Design review of a minibinder against a DUF262 domain-containing protein

The binder covers a mixed surface on its target, a DUF262 domain-containing protein from Enterobacteriaceae. A helix and short tail at the end of the target sequence offer hydrophobic side chains flanked by charges, and beside them lie strands bearing aspartates, a loop with a tyrosine and an arginine, and a helix with more arginines. All structures and outcomes here are computed predictions, and none has been tested experimentally.

Target sequence: MTVSVAICSVADLLTGKQIKIGTCDTINSNFSIPEYQRPYIWQDRQIARLLKDIAEHQAHSSTMAYYLGSVILHADGESLNIIDGQQRLTTLALMAHLNGQFTDFSMHYSSPISQRQIVHNLAWLKQHSGEWLELIDFNLLQFSLVITRSEDQAYQFLKLKILEVYV

Starting binder sequence: SKKRRNKEAFDKLYNQLQILADEAKDEKDEGNKAAAKKILEQMVKLIEDYLDRRDKAGDDSDDVKERKQFARETLAIVKKKLKQ

Predicted starting complex, target first:
């Protein structure tokens, strides 16, 4: 089984459009989040840290892309299940929503935990809009999009993430 | 089924570890070594609990063996980091 990798701007990823990977394969960028496994739980502190990191990068390299890490997907039939990266992707989607952008993109959360956190984080983002509206350029924010049909292979990327904690 | 329940248990572990890994990186990047260490200790407990439950269930299927091996390898990485 092979792993497909693509660099994808947040703007492209949030369009809800097809994204080319590998040779001729394409994917729909509306992703599945298994209801019982992956609640959205980022709080004010994680969002503030994301904004701080973006601001620091842009202060040094305002025209250079900023890499946010990986979005890891398990392609299971017609479904693209997010294995890693959902917290950052969801947060960016909430920012885009508040700014009236990328209205065709959807990620569905049915968990009450996720729904409550989304409501809270939307309020926080509105309150702090002066900090991010001019900072965030979705064309300059990028993910490495990693796609595999092997669920076990997708899980191995967690080890690399843990190793980065003390790099 | 038993196979489905085993997968759900592993998926739960994996998702919890992803969240904790992100939080530990954030704490370490902010200079909060004690908080990062506590998060790594939480990972150890989650992984050990998963392994203990799989051992007690006695399931020797290839899928369970692979997931237990992944969990053991991940546990070794976290424990090594805790000794830093």
């Amino acid at each position: 089984m092979t792993v497909s990798v693509a660099i994808c701007s947040v703007a492209d990823l949030l369009t809800g459009k097809q994204i080319k990977i590998g040779t001729c394969d394409t994917i729909n960028s509306n992703f599945s989040i298994p209801e019982y496994q992956r609640p959205y739980i980022w709080q004010d502190r994680q969002i503030a840290r994301l904004l701080k990191d973006i601001a620091e990068h842009q202060a040094h390299s305002s025209t250079m892309a900023y890499y946010l890490g990986s979005v890891i997907l398990h392609a299971d039939g017609e479904s693209l299940n997010i294995i890693d990266g959902q917290q950052r992707l969801t947060t960016l989607a909430l920012m885009a929503h508040l700014n009236g952008q990328f209205t065709d993109f959807s990620m569905h959360y049915s968990s009450p935990i996720s729904q409550r956190q989304i409501v809270h984080n939307l309020a926080w983002l509105k309150q702090h809009s002066g900090e991010w509206l001019e900072l965030i350029d979705f064309n300059l924010l990028q993910f490495s999009l990693v796609i595999t049909r092997s669920e076990d292979q997708a899980y191995q990327f967690l080890k690399l993430k843990i190793l980065e904690v003390y790099v | 089924s038993k196979k489905r329940r085993n997968k759900e248990a592993f998926d739960k572990l994996y998702n919890q570890l992803q969240i904790l890994a992100d939080e530990a990186k954030d704490e370490k990047d902010e200079g909060n070594k004690a908080a990062a260490k506590k998060i790594l200790e939480q990972m150890v407990k989650l992984i050990e609990d998963y392994l203990d439950r799989r051992d007690k269930a006695g399931d020797d299927s290839d899928d369970v063996k692979e997931r237990k091996q992944f969990a053991r390898e991940t546990l070794a990485i976290v424990k090594k980091k805790l000794k830093q």

The starting design is an 84-residue helical minibinder that meets the target through helices 1 and 3. It serves as the first lead, and each trial makes one or more swaps in the current lead and is compared with it.

Trial 1. Phe10 to Tyr, Tyr14 to Phe and Ile19 to Pro, all in binder helix 1, are predicted to destabilize the complex greatly. In the current lead, Phe10 rests on target Tyr155, Tyr14 on target Ile83, Tyr155 and Leu158, and Ile19 on target Ile41. The variant cannot be placed reliably on the target. Proline disrupts helical hydrogen bonding and is the likeliest culprit, though the trial does not separate the swaps.

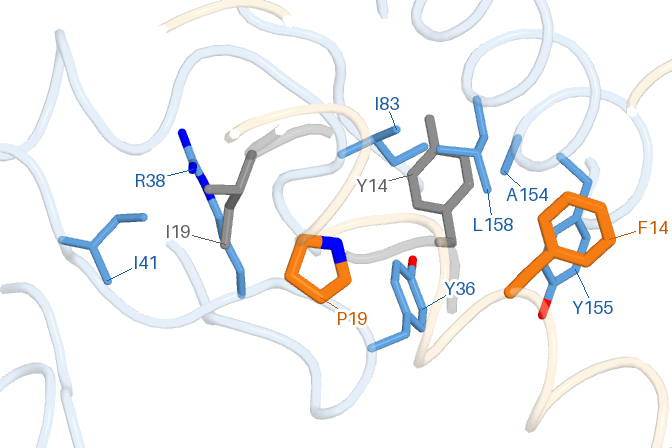
Tyr14 to Phe and Ile19 to Pro near target Ile41, Ile83, Tyr155 and Leu158, with old side chains gray, new ones orange and target residues blue. Dashes in these pictures mark polar contacts in a single prediction; the text counts only contacts that most of the models share.

Trial 2. With Lys7 to Arg, Glu8 to Leu and Leu17 to Phe in helix 1, predicted binding is sharply reduced. Before the swaps, Lys7 forms a salt bridge with target Glu151, Glu8 has no consistent partner, and Leu17 lies against target Leu158. No dependable arrangement emerges afterward. A ring at position 17 may crowd the target helix, but there are no new contacts to confirm this.

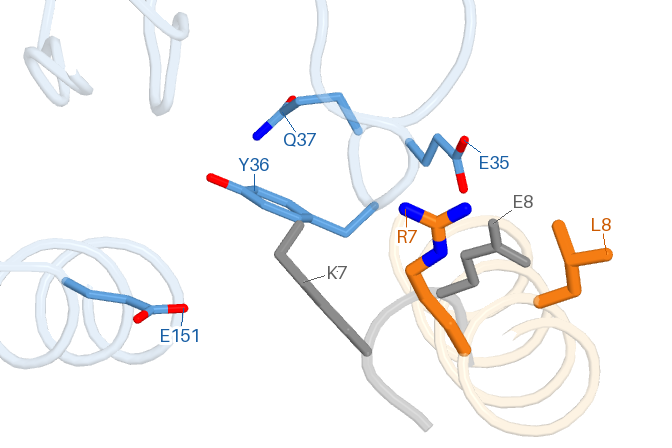
Lys7 to Arg and Glu8 to Leu, with target Glu35, Tyr36, Gln37 and Glu151.

Trial 3. Phe70 to Met, alone in helix 3, gives a design predicted to bind far worse. The phenylalanine ring sits against target Tyr155, Gln156, Leu158 and Lys159, and with methionine the binder's placement becomes uncertain. Hydrophobicity alone seems insufficient here, perhaps because a flexible chain cannot stand in for a broad, rigid ring.

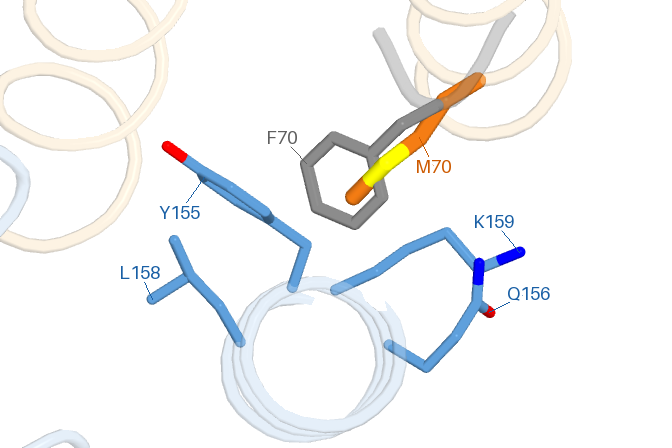
Phe70 to Met beside target Tyr155, Gln156, Leu158 and Lys159.

Trial 4. Arg67 to Tyr in helix 3 is predicted to be advantageous, and the variant becomes the current lead. Neither side chain touches the target consistently, so direct contacts do not explain the gain. Elsewhere, binder Glu66 is no longer close to the like-charged target Asp152, and binder Glu30 gains packing against target Arg49, which suggests an indirect adjustment of the fit.

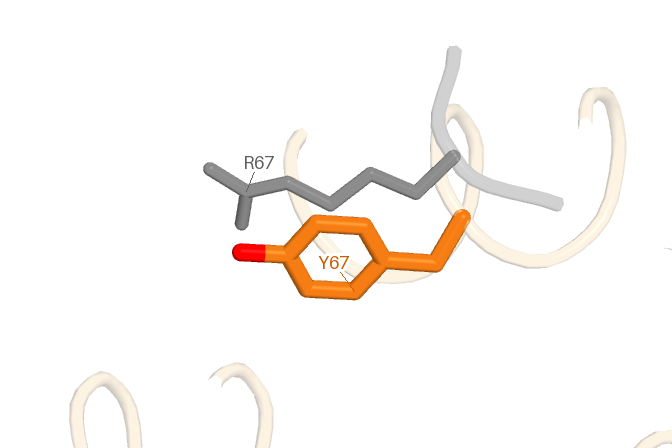
Arg67 to Tyr, with no target residue near enough to be drawn.

Trial 5. Asp11 to Leu and Lys28 to Phe, both in helix 1, are predicted to stabilize the complex, and both are carried forward. Position 11 trades a hydrogen bond to target Tyr155 for packing against that ring and target Tyr36. Phe28 keeps the lysine's contact with target Tyr166 and also reaches Val165, while binder Glu27 loses its salt bridge to target Arg45. Nonpolar side chains plausibly suit both aromatic patches, but neither swap can be credited alone.

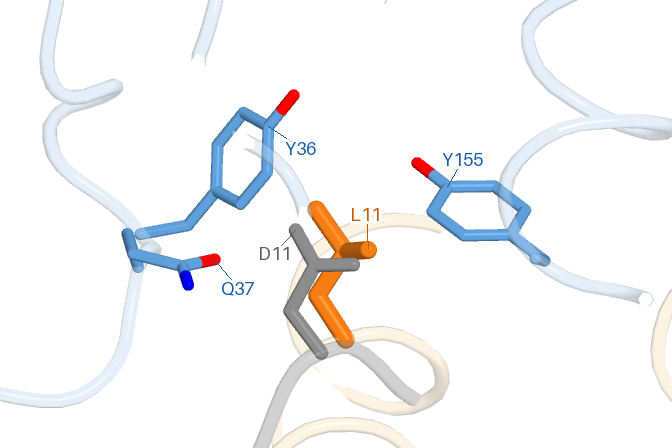
Asp11 to Leu among target Tyr36, Gln37 and Tyr155.

Trial 6. Asp26 to Glu in helix 1 with Phe70 to Ala in helix 3 is predicted to be severely damaging. Asp26 only grazes target Arg49, whereas Phe70 lies along the target helix from Tyr155 to Lys159. The variant has no trustworthy bound position. Loss of the ring is the more probable cause, given trial 3.

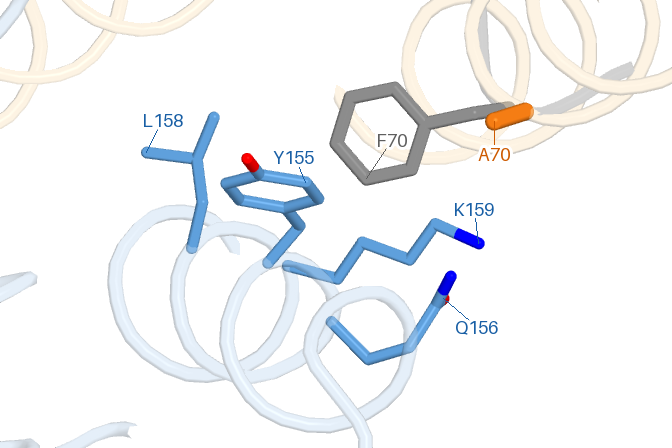
Phe70 to Ala, overlaid on the earlier design's pose, with target Tyr155, Gln156, Leu158 and Lys159.

Trial 7. Phe70 to Tyr by itself greatly reduces predicted binding. The tyrosine hydrogen-bonds to target Asp152 and still touches Tyr155, but gives up the phenylalanine's contacts with target Gln156, Leu158 and Lys159. Binder Lys37 also loses target Val167. In this lead, satisfying the hydroxyl appears to cost more packing than the new bond repays.

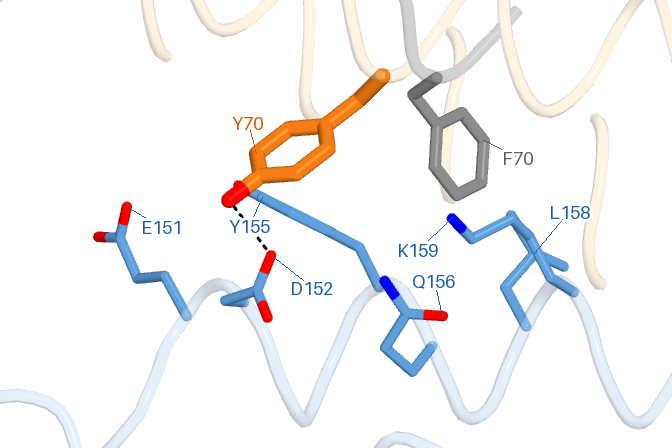
Phe70 to Tyr, with target Asp152, Tyr155, Gln156, Leu158 and Lys159.

Trial 8. Gln18 to Phe and Ile19 to Asp in helix 1, with Thr74 to Leu in helix 3, are predicted to destabilize the complex strongly. Position 18 exchanges a hydrogen bond to the backbone of target Ile83 for packing against target Ile83, Asp84, Phe157, Leu158 and Lys161. Position 19 loses target Ile41 but adds a salt bridge to its contact with target Arg38. Leu74 meets target Leu158, where threonine only brushed Lys159 and Ile162. These plausible gains may be outweighed elsewhere, as binder Leu11, Asn15 and Asp22 lose interactions with target Tyr155, Tyr36 and Arg38, respectively.

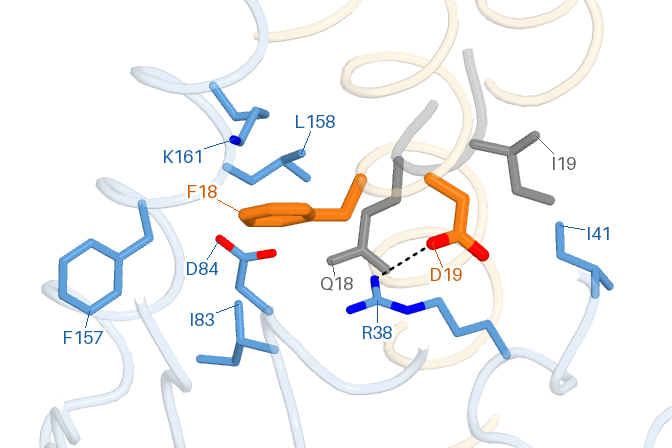
Gln18 to Phe and Ile19 to Asp near target Arg38, Ile41, Ile83, Asp84, Phe157 and Leu158.

Trial 9. After Asn15 to Ala and Gln18 to Phe in helix 1, the design is predicted to bind much worse. Ala15 touches target Gln37 and Arg38, and Phe18 lies against target Asp84, Phe157, Leu158 and Lys161. The amides they replace hydrogen-bond to the target backbone at Tyr36 and Ile83. Removing both polar anchors may cost more than the added packing returns.

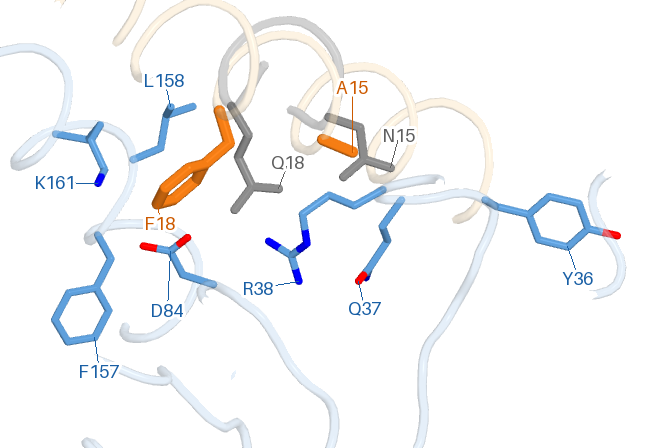
Asn15 to Ala and Gln18 to Phe, with target Tyr36, Gln37, Arg38, Asp84, Phe157 and Leu158.

Trial 10. Ala21 to Gln and Asp29 to Ala in helix 1 are predicted to be highly damaging. Ala21 sits against target Lys161, while Asp29 has only a glancing contact with target Arg49. The variant finds no reliable docking position. One possibility is that glutamine is too large for the space between binder and target helices.

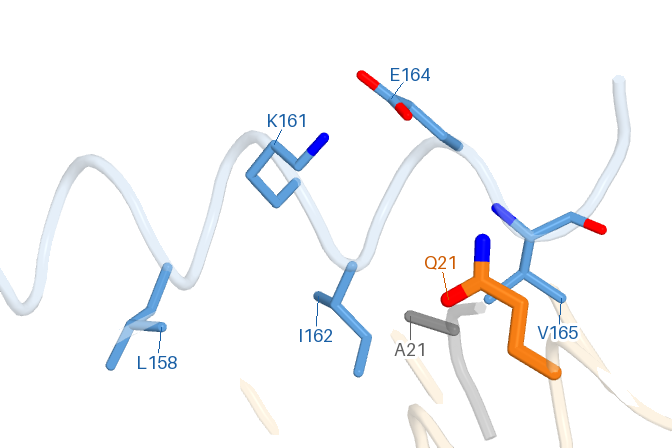
Ala21 to Gln facing target Leu158, Lys161, Ile162, Glu164 and Val165.

Trial 11. Tyr14 to Arg and Ala24 to Asp in helix 1 leave predicted binding greatly reduced. Tyr14 contacts target Ile83, Tyr155 and Leu158, and Ala24 contacts target Val165. Both swaps bring a charge to a largely nonpolar surface, which probably explains why no convincing complex is modelled.

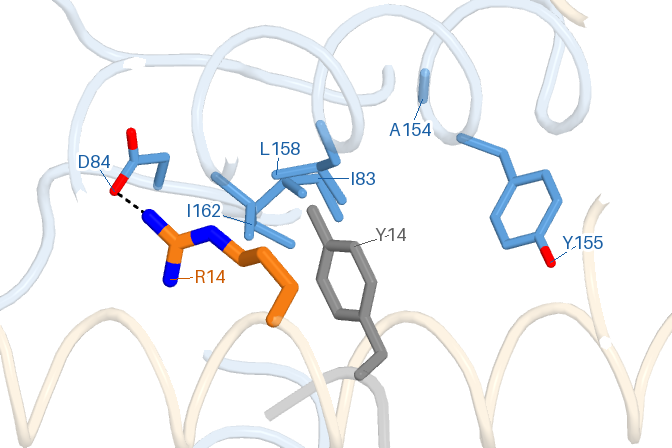
Tyr14 to Arg beside target Ile83, Asp84, Tyr155 and Leu158.

Trial 12. With Gln18 to Phe alone, the design is predicted to bind worse. The ring touches target Arg38, Ile83, Asp84, Leu158 and Lys161, but the hydrogen bond to the Ile83 backbone is gone. Farther along helix 1, Phe28 loses target Val165 and Glu30 loses its salt bridge to target Arg49. Fitting the ring into this lead seems to disturb more distant contacts.

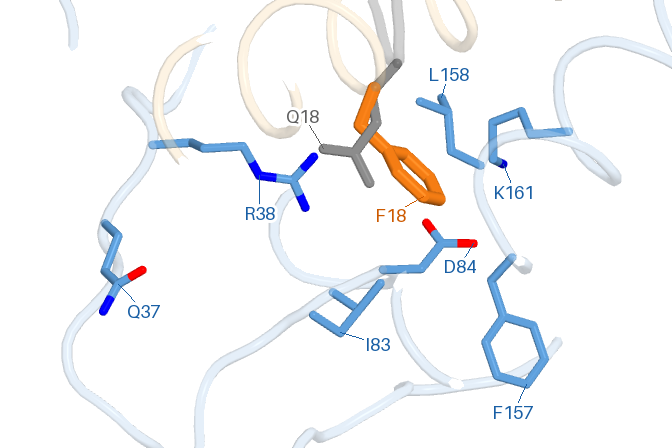
Gln18 to Phe among target Arg38, Ile83, Asp84, Leu158 and Lys161.

Trial 13. With Gln18 to Phe, Ile19 to Asp and Phe70 to Tyr together, predicted binding is improved, and all three enter the current lead. The binder shifts on the target. Phe18 replaces the glutamine's hydrogen bond with packing against target Ile72, Ile83, Asp84, Phe157, Leu158 and Lys161. Asp19 gives up the isoleucine's contact with target Ile41 and forms a salt bridge with Arg38, despite lying near target Asp84. Tyr70 keeps target Tyr155 but leaves Gln156, Leu158 and Lys159 for Glu151 and Asp152, hydrogen-bonding to the latter's side chain and backbone. Binder Arg4 and Lys7 gain salt bridges to target Asp76, while binder Phe10 and Leu11 lose target Tyr155. Each swap has previously appeared only in poorer variants, so they probably support the shifted arrangement jointly.

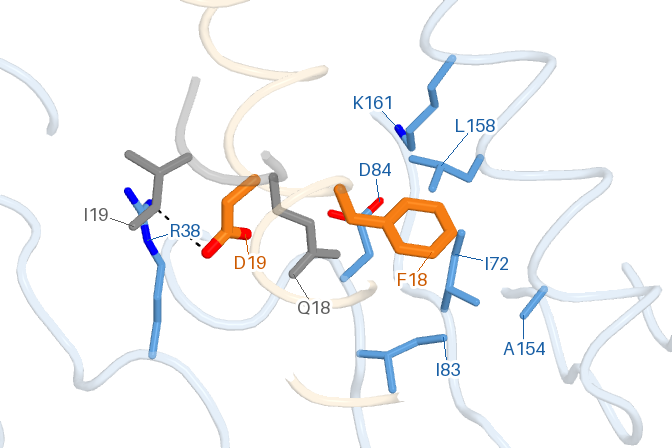
Gln18 to Phe and Ile19 to Asp, with target Arg38, Ile72, Ile83, Asp84, Leu158 and Lys161.

Trial 14. Lys12 to Glu in helix 1, with Tyr70 to Trp and Lys81 to Asn in helix 3, is predicted to destabilize the complex severely. Position 12 loses its contact with target Tyr36. Trp70 lies against target Tyr155, Leu158 and Lys159 and bonds to the Tyr155 backbone instead of Asp152. Lys81 bonds to the target backbone at Leu163 and Val165, whereas Asn81 does so at Ile162, Val165 and Val167. Both salt bridges to target Asp76 disappear, suggesting that the arrangement from trial 13 is partly undone.

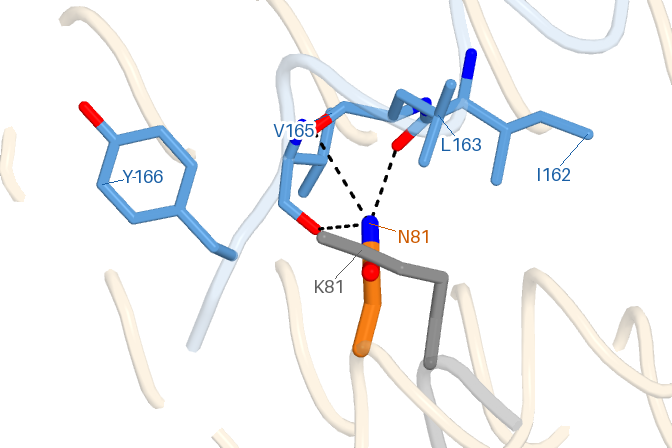
Lys81 to Asn near target Ile162, Leu163, Val165 and Tyr166.

Trial 15. Glu30 to Met in helix 1 leaves predicted binding essentially unchanged, and the swap is not kept. Methionine preserves the packing against target Arg49 but cannot form the salt bridge. That bridge may be dispensable, or its loss may be offset by new links from binder Asn15 to target Gln37 and from binder Asp26 to target Arg88.

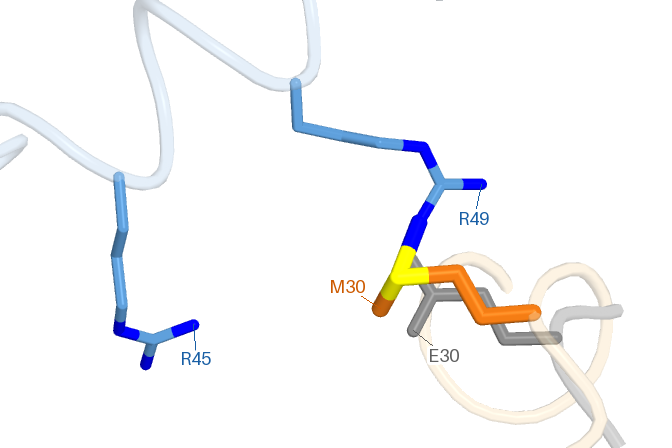
Glu30 to Met beside target Arg45 and Arg49.

The best design is that of trial 13, which is predicted to bind far better than the start and has a confidently modelled interface. It carries Asp11 to Leu, Gln18 to Phe, Ile19 to Asp, Lys28 to Phe, Arg67 to Tyr and Phe70 to Tyr.

Final binder sequence: SKKRRNKEAFLKLYNQLFDLADEAKDEFDEGNKAAAKKILEQMVKLIEDYLDRRDKAGDDSDDVKEYKQYARETLAIVKKKLKQ

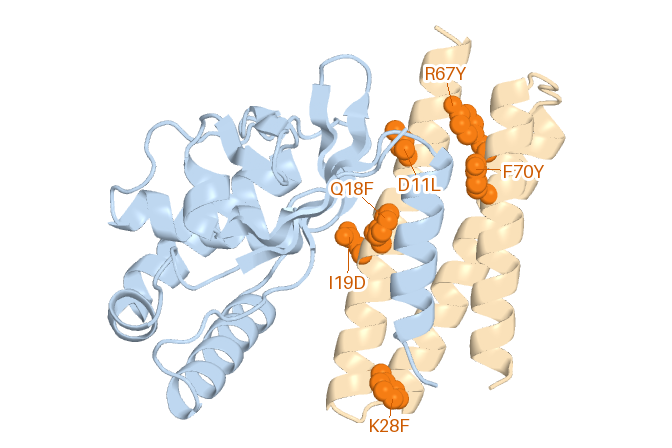
The whole final complex, with the target pale blue, the binder pale orange and side chains that differ from the start as orange spheres.

The predictions favor a hydrophobic core over the target's last helix and adjacent strands, supplied by binder Tyr14, Leu17, Phe18, Ile77 and Val78. Nonpolar Leu11 and Phe28 extend it toward target Tyr36 and Tyr166, and Tyr67 ends up against target Glu151. Around this core they favor complementary charges, with basic positions 4 and 7 facing target Asp76 and acidic positions 19, 22 and 26 facing target Arg38, Lys161 and Arg49. Binder Asn15 and Lys81 anchor the target backbone, while position 30 tolerates methionine.

At binder position 70 the predictions favor a six-membered aromatic ring: phenylalanine alongside Gln18 and Ile19, or, better, tyrosine alongside Phe18 and Asp19. That trio is best transferred as a unit, since Phe18 and Tyr70 each reduce predicted binding alone. Methionine at 70 is disfavored. On the weaker evidence of combined swaps, so are alanine or tryptophan there, proline within helix 1, larger side chains at 17 and 21, and charges at 14 and 24.